# Antibody replacements against the Albimonas DUF2849 domain-containing protein

Target sequence: MAKTFKPVVLTANALEGGEAVWWTGAGWSPRFAEACPARSDDEARMFETLGMAPLFERMVVGPYLAEVEMTEQGLVPGSRREAIRADAAPTFDYLVGAGAREKAA

Starting Fv, numbered sequentially along each chain: VH: QVQLVQSGAEVKKPGSSVKVSCKASGYTSRFYILEWVRQAPGQGLEWMGIILSNGRVLDYNQRFKGRVTITADESTSTAYMELSSLRSEDTAVYYCARHNYESFTYIDLWGQGTLVTVSS VL: DIVMTQTPLSLSVTPGQPASISCRSSQSLLSRSGKTQLHWYLQKPGQSPQLLIYELSNRASGVPDRFSGSGSGTDFTLKISRVEAEDVGVYYCMQQIELPLTFGQGTKLEIK

Backbone model:
Amino acid sequence: MAKTFKPVVLTANALEGGEAVWWTGAGWSPRFAEACPARSDDEARMFETLGMAPLFERMVVGPYLAEVEMTEQGLVPGSRREAIRADAAPTFDYLVGAGAREKAA
Amino acid sequence: QVQLVQSGAEVKKPGSSVKVSCKASGYTSRFYILEWVRQAPGQGLEWMGIILSNGRVLDYNQRFKGRVTITADESTSTAYMELSSLRSEDTAVYYCARHNYESFTYIDLWGQGTLVTVSS
Amino acid sequence: DIVMTQTPLSLSVTPGQPASISCRSSQSLLSRSGKTQLHWYLQKPGQSPQLLIYELSNRASGVPDRFSGSGSGTDFTLKISRVEAEDVGVYYCMQQIELPLTFGQGTKLEIK
């Protein structure tokens, strides 16, 4: 068996608000718990490429892969820096489509 | 070689629905982006919507809101487009199309197209 | 939505002569990476569209060097330096920087 893959999530900052956002598989969310983990090298490369897609440039800035841990209680940020970013979620709820904080209404 | 193979031509009555399939083959990654584009006879290209291979729709063209449903079955590498409440102006060739894998910036592969004819 | 406007809508060209097709967008198509998200497609009679030029000026694999794309900001041009019979069909520009994705109306190229 090959070496252990470390799961990652795609993250960025919202263009309009600057808050950390996480790729859910269908859009960008400020809720870390909604993040879609990549579970293989191929998926991680796809997420990296997806984050750089020009169609997201008008929604988010600075996309990158962040390491996470898969636990029995769910996803956990893989570093202190990412834990701080994950804890900074806004107090109001909004849905996917990063930068569009009011689509849920 | 990567290919997008679509289901065959269909003839439908107004008010019914149609579901067109698009199977991706020759692809080694399970994660890709597909789009649906239609072309009425003698007309230009009209974008309908965009879906990730894991079944998540990124967006629909608002012109079709409420009538189009795009889905994907990751296990069979097949995407589907269903258009309901068909009208004669929905007569068109329906294409699935794939984004370039390395950049997600442009369509680099089109299916062969599926003619849907809506007539009474 | 970003509106893509092509001119002319129809073009009749003597074989061996040059052709030029214009495309205008209602907003800039320049990405932060410096690449312009403007793509050109050719749909030959009875066929699916096929990619000609991506990101303003890059020829797709197998596309002859008589095809070139250029432009800036919101004004773009596809040029064919010497038209051949196989070039007949409908040419579309497409933007892919903002959803919904949008195409120009198409330019039909014919040989006269």

Every structure and binding verdict here comes from computation, not measurement.

## The heavy loops and neighbouring light-chain contacts

Q: Heavy Phe31 lies against target Met46 and Phe47, heavy Phe104 against target Met46, Thr49 and Leu50, and light Arg32 hydrogen-bonds to target Glu57 and Val60. What is predicted for binding with Phe31 to Trp, Phe104 to Val and Arg32 to Asn?

A: Decline. The mutant cannot be placed reliably on the target, leaving the cause open. The starting design remains the template.

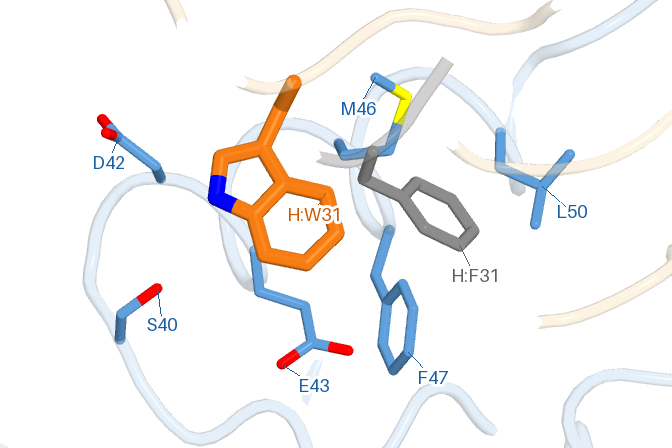
Heavy Phe31 to Trp near target Met46 and Phe47, with the old side chain gray, the new orange and target residues blue. Dashes in these pictures mark polar contacts in a single prediction; the text counts only contacts that most of the models share.

Q: Heavy Arg56 rests on target Ala26. Is the binder improved by Arg56 to Asn?

A: It appears so in the prediction, and this becomes the template. Asn56 only grazes target Gly25, so contacts do not explain the gain. A shorter, neutral side chain may suit this loop.

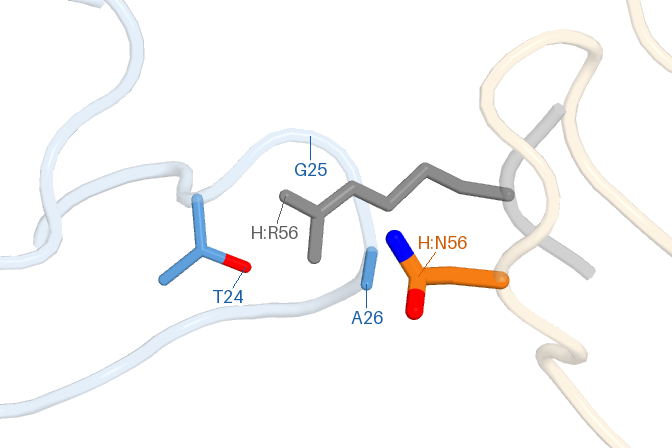
Heavy Arg56 to Asn beside target Gly25 and Ala26.

Q: Heavy Asn54 has no steady contact, heavy Phe104 covers the target's Met46 helix, and light Ile97 meets target Arg58. Do Asn54 to Asp, Phe104 to Ile and Ile97 to Leu make the binder stick better?

A: No, predicted binding is far worse. No trustworthy pose emerges to show which replacement is responsible.

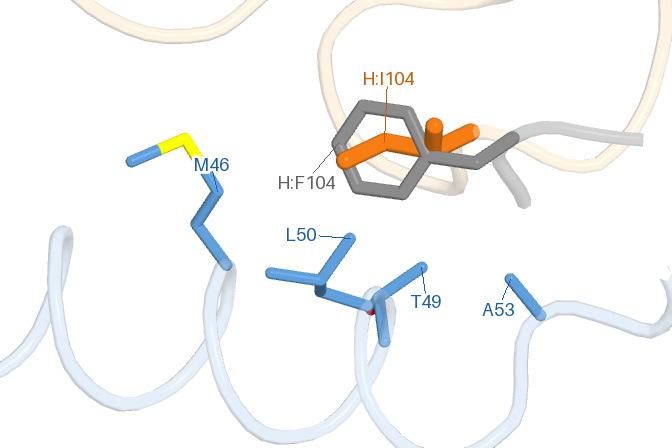
Heavy Phe104 to Ile near target Met46, Thr49 and Leu50.

Q: Heavy Arg30, initially salt-bridged to target Glu43, only brushes it in the template. What is expected from Arg30 to Glu?

A: Probably unchanged binding, and Arg30 stays. Glu30 makes no lasting contact, suggesting that this charge pairing contributes little.

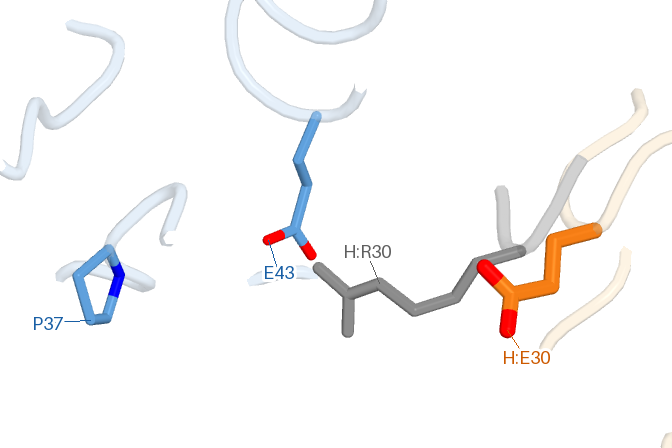
Heavy Arg30 to Glu near target Pro37 and Glu43.

Q: Heavy Ile33 skims target Leu50, heavy Phe104 sits on the same helix, and light Ile97 on target Arg58. How is binding affected by Ile33 to Val, Phe104 to Ile and Ile97 to Phe?

A: Negatively, by prediction. The pose is uncertain, as with both earlier mutants lacking Phe104. Smaller branched side chains may cover the helix poorly, though no mutant isolates this.

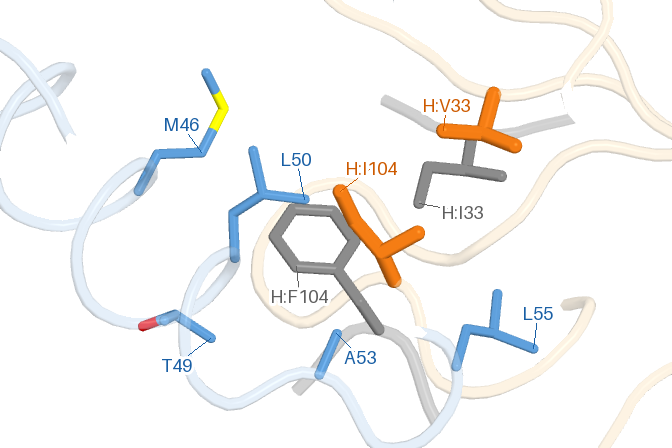
Heavy Phe104 to Ile and Ile33 to Val around target Met46, Leu50 and Leu55.

Q: Heavy Val57 lightly touches target Ala26, heavy Ser103 grazes target Thr49, Ala53 and Pro54, and light Ile97 leans on target Arg58. What verdict describes predicted binding after Val57 to His, Ser103 to Leu and Ile97 to Leu?

A: Worse. The pose shifts, and all three new side chains make only faint contact. Heavy Arg30 and Phe31 gain contacts, but light Ser28 loses its backbone hydrogen bond to target Arg58. A looser hold on that arginine may outweigh the gains.

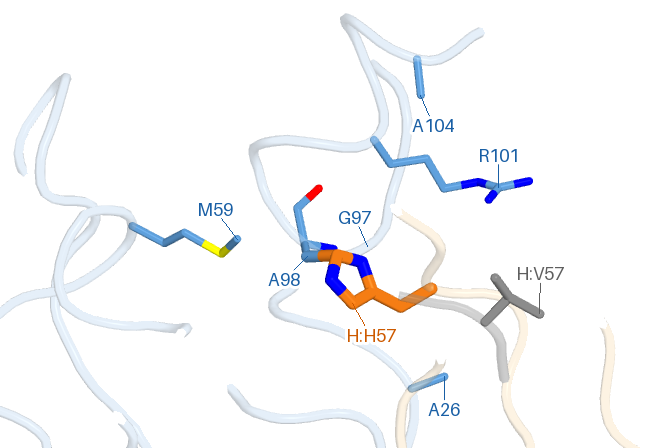
Heavy Val57 to His near target Ala26 and Met59.

Q: Heavy Ser29 has no stable contact, heavy Ile33 skims target Leu50, and heavy Leu58 rests on target Trp23. Is the binder improved by Ser29 to Met, Ile33 to Trp and Leu58 to Trp?

A: It appears not; predicted binding holds level, and the template stays. Met29 finds no partner, while both tryptophans reach target Leu55 and Phe56. Light Arg32 loses its bond to target Val60, possibly offsetting the added packing.

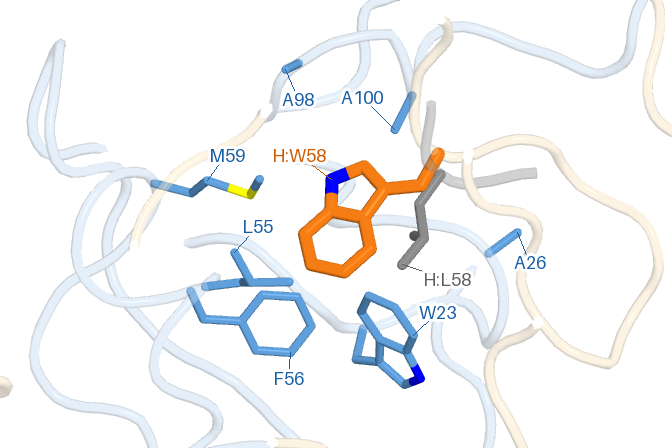
Heavy Leu58 to Trp among target Trp23, Leu55, Phe56 and Met59.

Q: Heavy Tyr101 has no persistent contact in the template. Does Tyr101 to Ser make the binder stick better?

A: No, computed binding stays roughly where it was, and Tyr101 is kept. Serine also lacks a partner, so the ring seems dispensable. Elsewhere, heavy Glu74 pairs with target Arg39 and light Ile97 reaches target Pro54, without evident benefit.

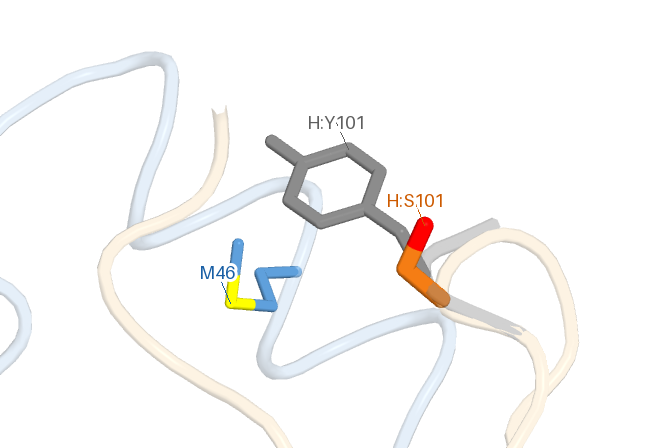
Heavy Tyr101 to Ser near target Met46.

## Light CDR1 and heavy CDR1 and CDR2

Q: Heavy Tyr101 is unengaged, light Ser28 bonds through its backbone to target Arg58, and light Arg32 bonds to target Glu57 and Val60. What is expected from Tyr101 to Phe, Ser28 to Phe and Arg32 to Gly?

A: Probably diminished binding. No dependable pose is found. Glycine removes the arginine side chain and may loosen the loop, but its share of the loss is unknown.

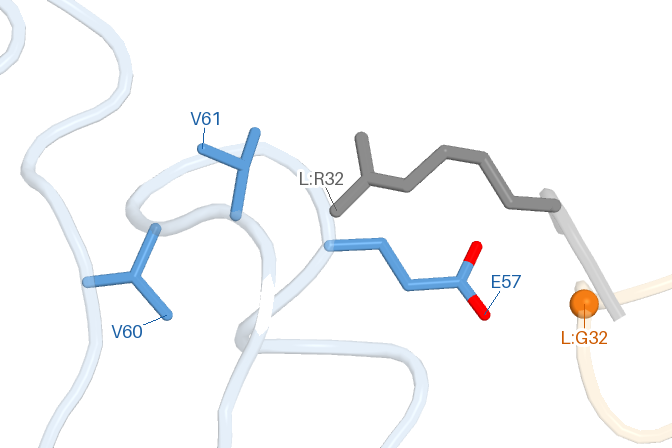
Light Arg32 to Gly beside target Glu57, Val60 and Val61.

Q: Heavy Phe31 now only brushes target Met46, heavy Thr105 sits on target Pro54, and light Ser31 grazes target Glu57. How is binding affected by Phe31 to His, Thr105 to Ser and Ser31 to Leu?

A: Positively, in the model, and all three enter the template. His31 packs against target Asp42, Glu43 and Met46, Ser105 keeps target Pro54, and Leu31 covers target Pro54 and Glu57. Light Ser33 gains a backbone bond to target Glu57, while light Arg32 releases target Val60. Polar histidine may suit the acidic patch and leucine the proline ring, though the credit cannot be divided.

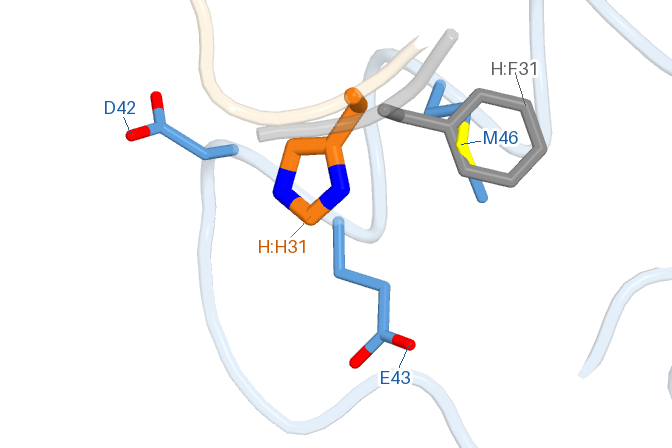
Heavy Phe31 to His near target Asp42, Glu43 and Met46, with the old binder overlaid on the new pose.

Q: Heavy Val57 skims target Ala26, heavy Leu58 contacts target Trp23, Ala26 and Gly99, and light Gln27 brushes target Arg58. What is the predicted consequence of Val57 to Ile, Leu58 to Tyr and Gln27 to Glu?

A: Decline. Glu27 forms a salt bridge with target Arg58 and Ile57 reaches target Trp23, but Tyr58 makes only glancing contacts. Heavy Leu52 leaves target Leu50, and heavy Asn56 and light Ser33 lose hydrogen bonds. These losses plausibly outweigh the new charge pair.

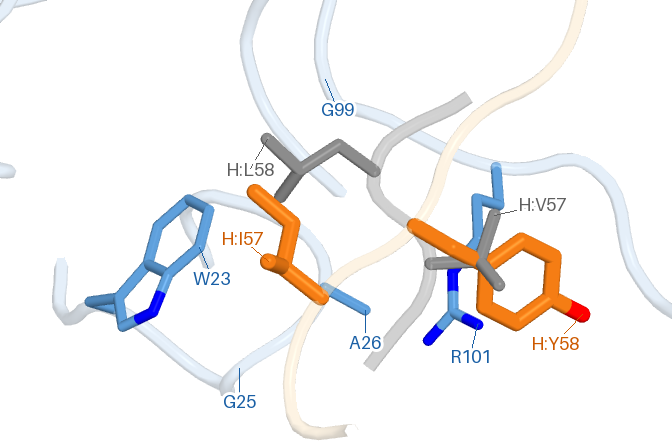
Heavy Leu58 to Tyr and Val57 to Ile near target Trp23, Gly25 and Ala26.

Q: Heavy His31 meets target Asp42, Glu43 and Met46, heavy Asn56 now bonds to target Gly25, and light Leu31 covers target Pro54 and Glu57. Is the binder improved by His31 to Phe, Asn56 to Arg and Leu31 to Ser?

A: It appears not; predicted binding worsens greatly. In a shifted pose, Phe31 packs broadly, Arg56 returns to target Ala26, and Ser31 scarcely reaches target Glu57. Losing the asparagine's bond and the leucine's packing may cost more than the phenyl ring supplies.

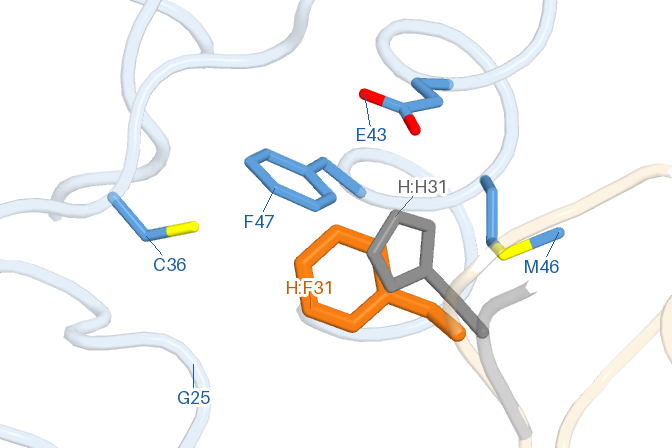
Heavy His31 to Phe near target Cys36, Glu43, Met46 and Phe47, with the old binder overlaid on the new pose.

## Around target Pro54 and Leu55

Q: Light Gln96 grazes target Pro54 and Leu55. Does Gln96 to Leu make the binder stick better?

A: Yes, predicted binding improves, and the template takes it. Leu96 settles against target Leu55, a nonpolar partner that probably suits leucine better than an amide.

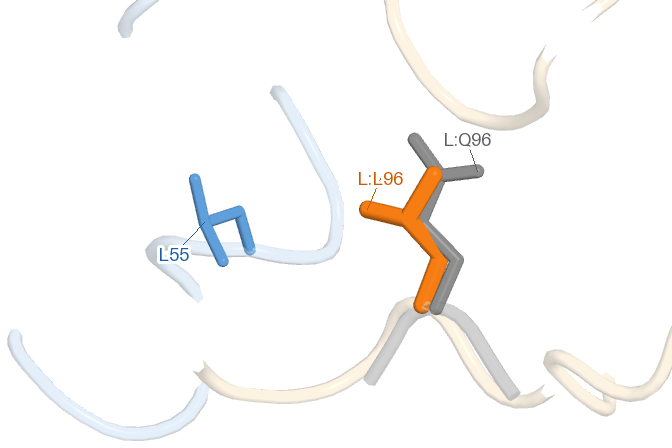
Light Gln96 to Leu beside target Leu55.

Q: Heavy Arg30 now lacks steady contact, while heavy Ile33 and Tyr101 brush target Leu50 and Thr49 respectively. What is expected from Arg30 to Lys, Ile33 to Leu and Tyr101 to Pro?

A: Probably improved binding, and all three carry forward. They only skim target Asp42, Leu55 and Thr49, suggesting an indirect effect, perhaps through loop shape. Heavy Asn54 gains packing on target Met46 and light Leu31 on target Arg58, while heavy His31 loses it on target Glu43 and light Leu96 on target Leu55.

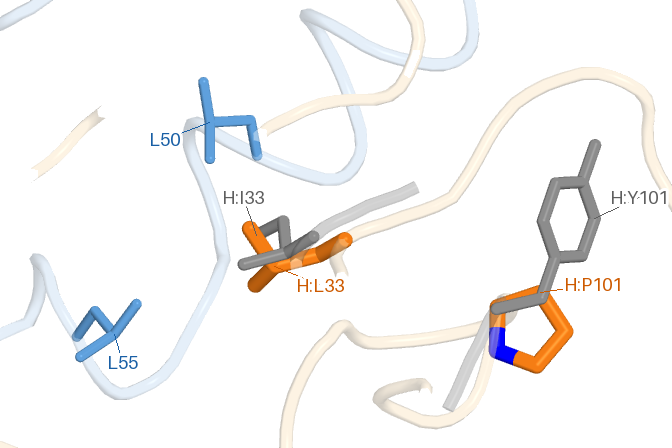
Heavy Tyr101 to Pro and Ile33 to Leu near target Leu50 and Leu55.

Q: Heavy Pro101 grazes target Thr49, light Leu29 has no regular partner, and light Leu99 rests on target Leu55 and Ala98. How is binding affected by Pro101 to Leu, Leu29 to Asp and Leu99 to His?

A: Very negatively, by prediction. Leu101 still grazes target Thr49, Asp29 gains a backbone bond to target Arg58, and His99 keeps only target Leu55. Light Leu31 loses its packing on target Pro54, Glu57 and Arg58, perhaps because the nearby aspartate disturbs its loop.

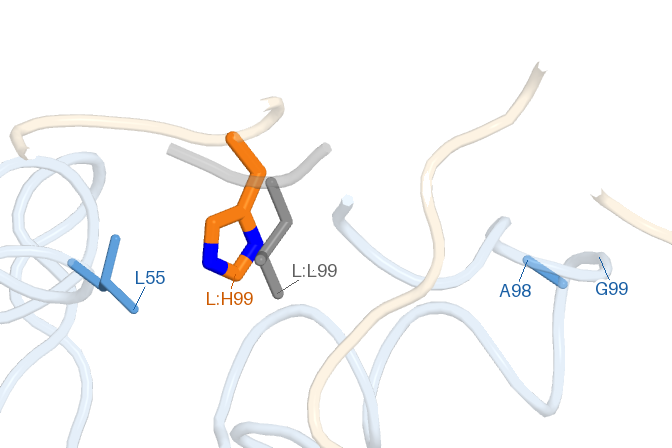
Light Leu99 to His near target Leu55 and Ala98.

Q: Light Gln37 lies against target Pro54. What binding change is predicted for Gln37 to Asn?

A: Negligible, so Gln37 stays. The shorter amide hardly reaches the proline. Light Leu30 gains a backbone bond to target Arg58, possibly balancing contacts lost by light Leu31 and Ser33.

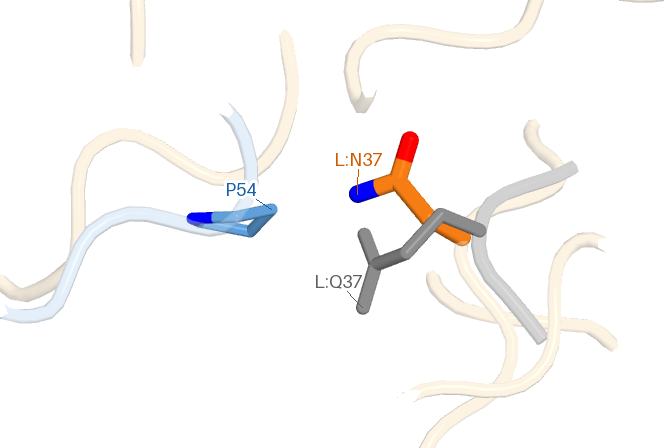
Light Gln37 to Asn beside target Pro54.

## The whole interface

The best design carries heavy Lys30, His31, Leu33, Asn56, Pro101 and Ser105 with light Leu31 and Leu96. Its interface is confidently modelled, and its predicted binding is far better than the starting design's.

Its sequence: VH: QVQLVQSGAEVKKPGSSVKVSCKASGYTSKHYLLEWVRQAPGQGLEWMGIILSNGNVLDYNQRFKGRVTITADESTSTAYMELSSLRSEDTAVYYCARHNPESFSYIDLWGQGTLVTVSS VL: DIVMTQTPLSLSVTPGQPASISCRSSQSLLLRSGKTQLHWYLQKPGQSPQLLIYELSNRASGVPDRFSGSGSGTDFTLKISRVEAEDVGVYYCMQLIELPLTFGQGTKLEIK

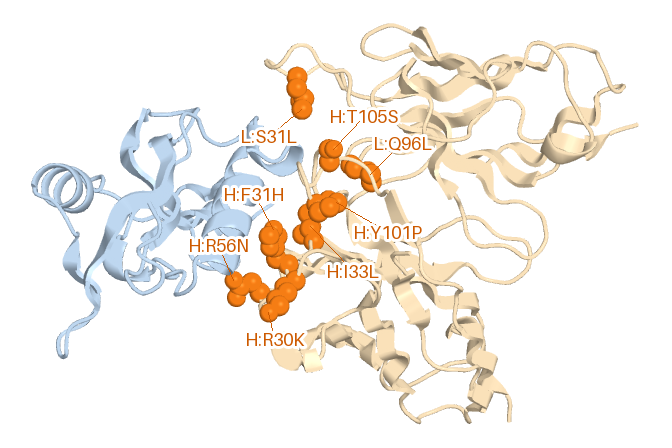
The final complex, with the target pale blue, the binder pale orange and changed side chains as orange spheres.

The predictions favor nonpolar cover over target Met46 and Leu50, from heavy Phe104 and Leu52, and over target Trp23, from heavy Leu58. Around target Pro54 to Arg58, they favor aliphatic side chains at light 31, 97 and 99, with hydrogen bonds from light Ser28, Arg32 and Ser33. Single replacements support asparagine over arginine at heavy 56 and leucine over glutamine at light 96. Heavy His31, heavy Pro101 and light Leu31 are supported only in combinations.

The predictions disfavor mutants that shrink heavy Phe104, replace light Arg32 or Ile97, or make light Leu29 and Leu99 polar, although none of these changes is tested alone. Extra bulk or a new salt bridge brings no predicted gain in mutants that also give up existing contacts.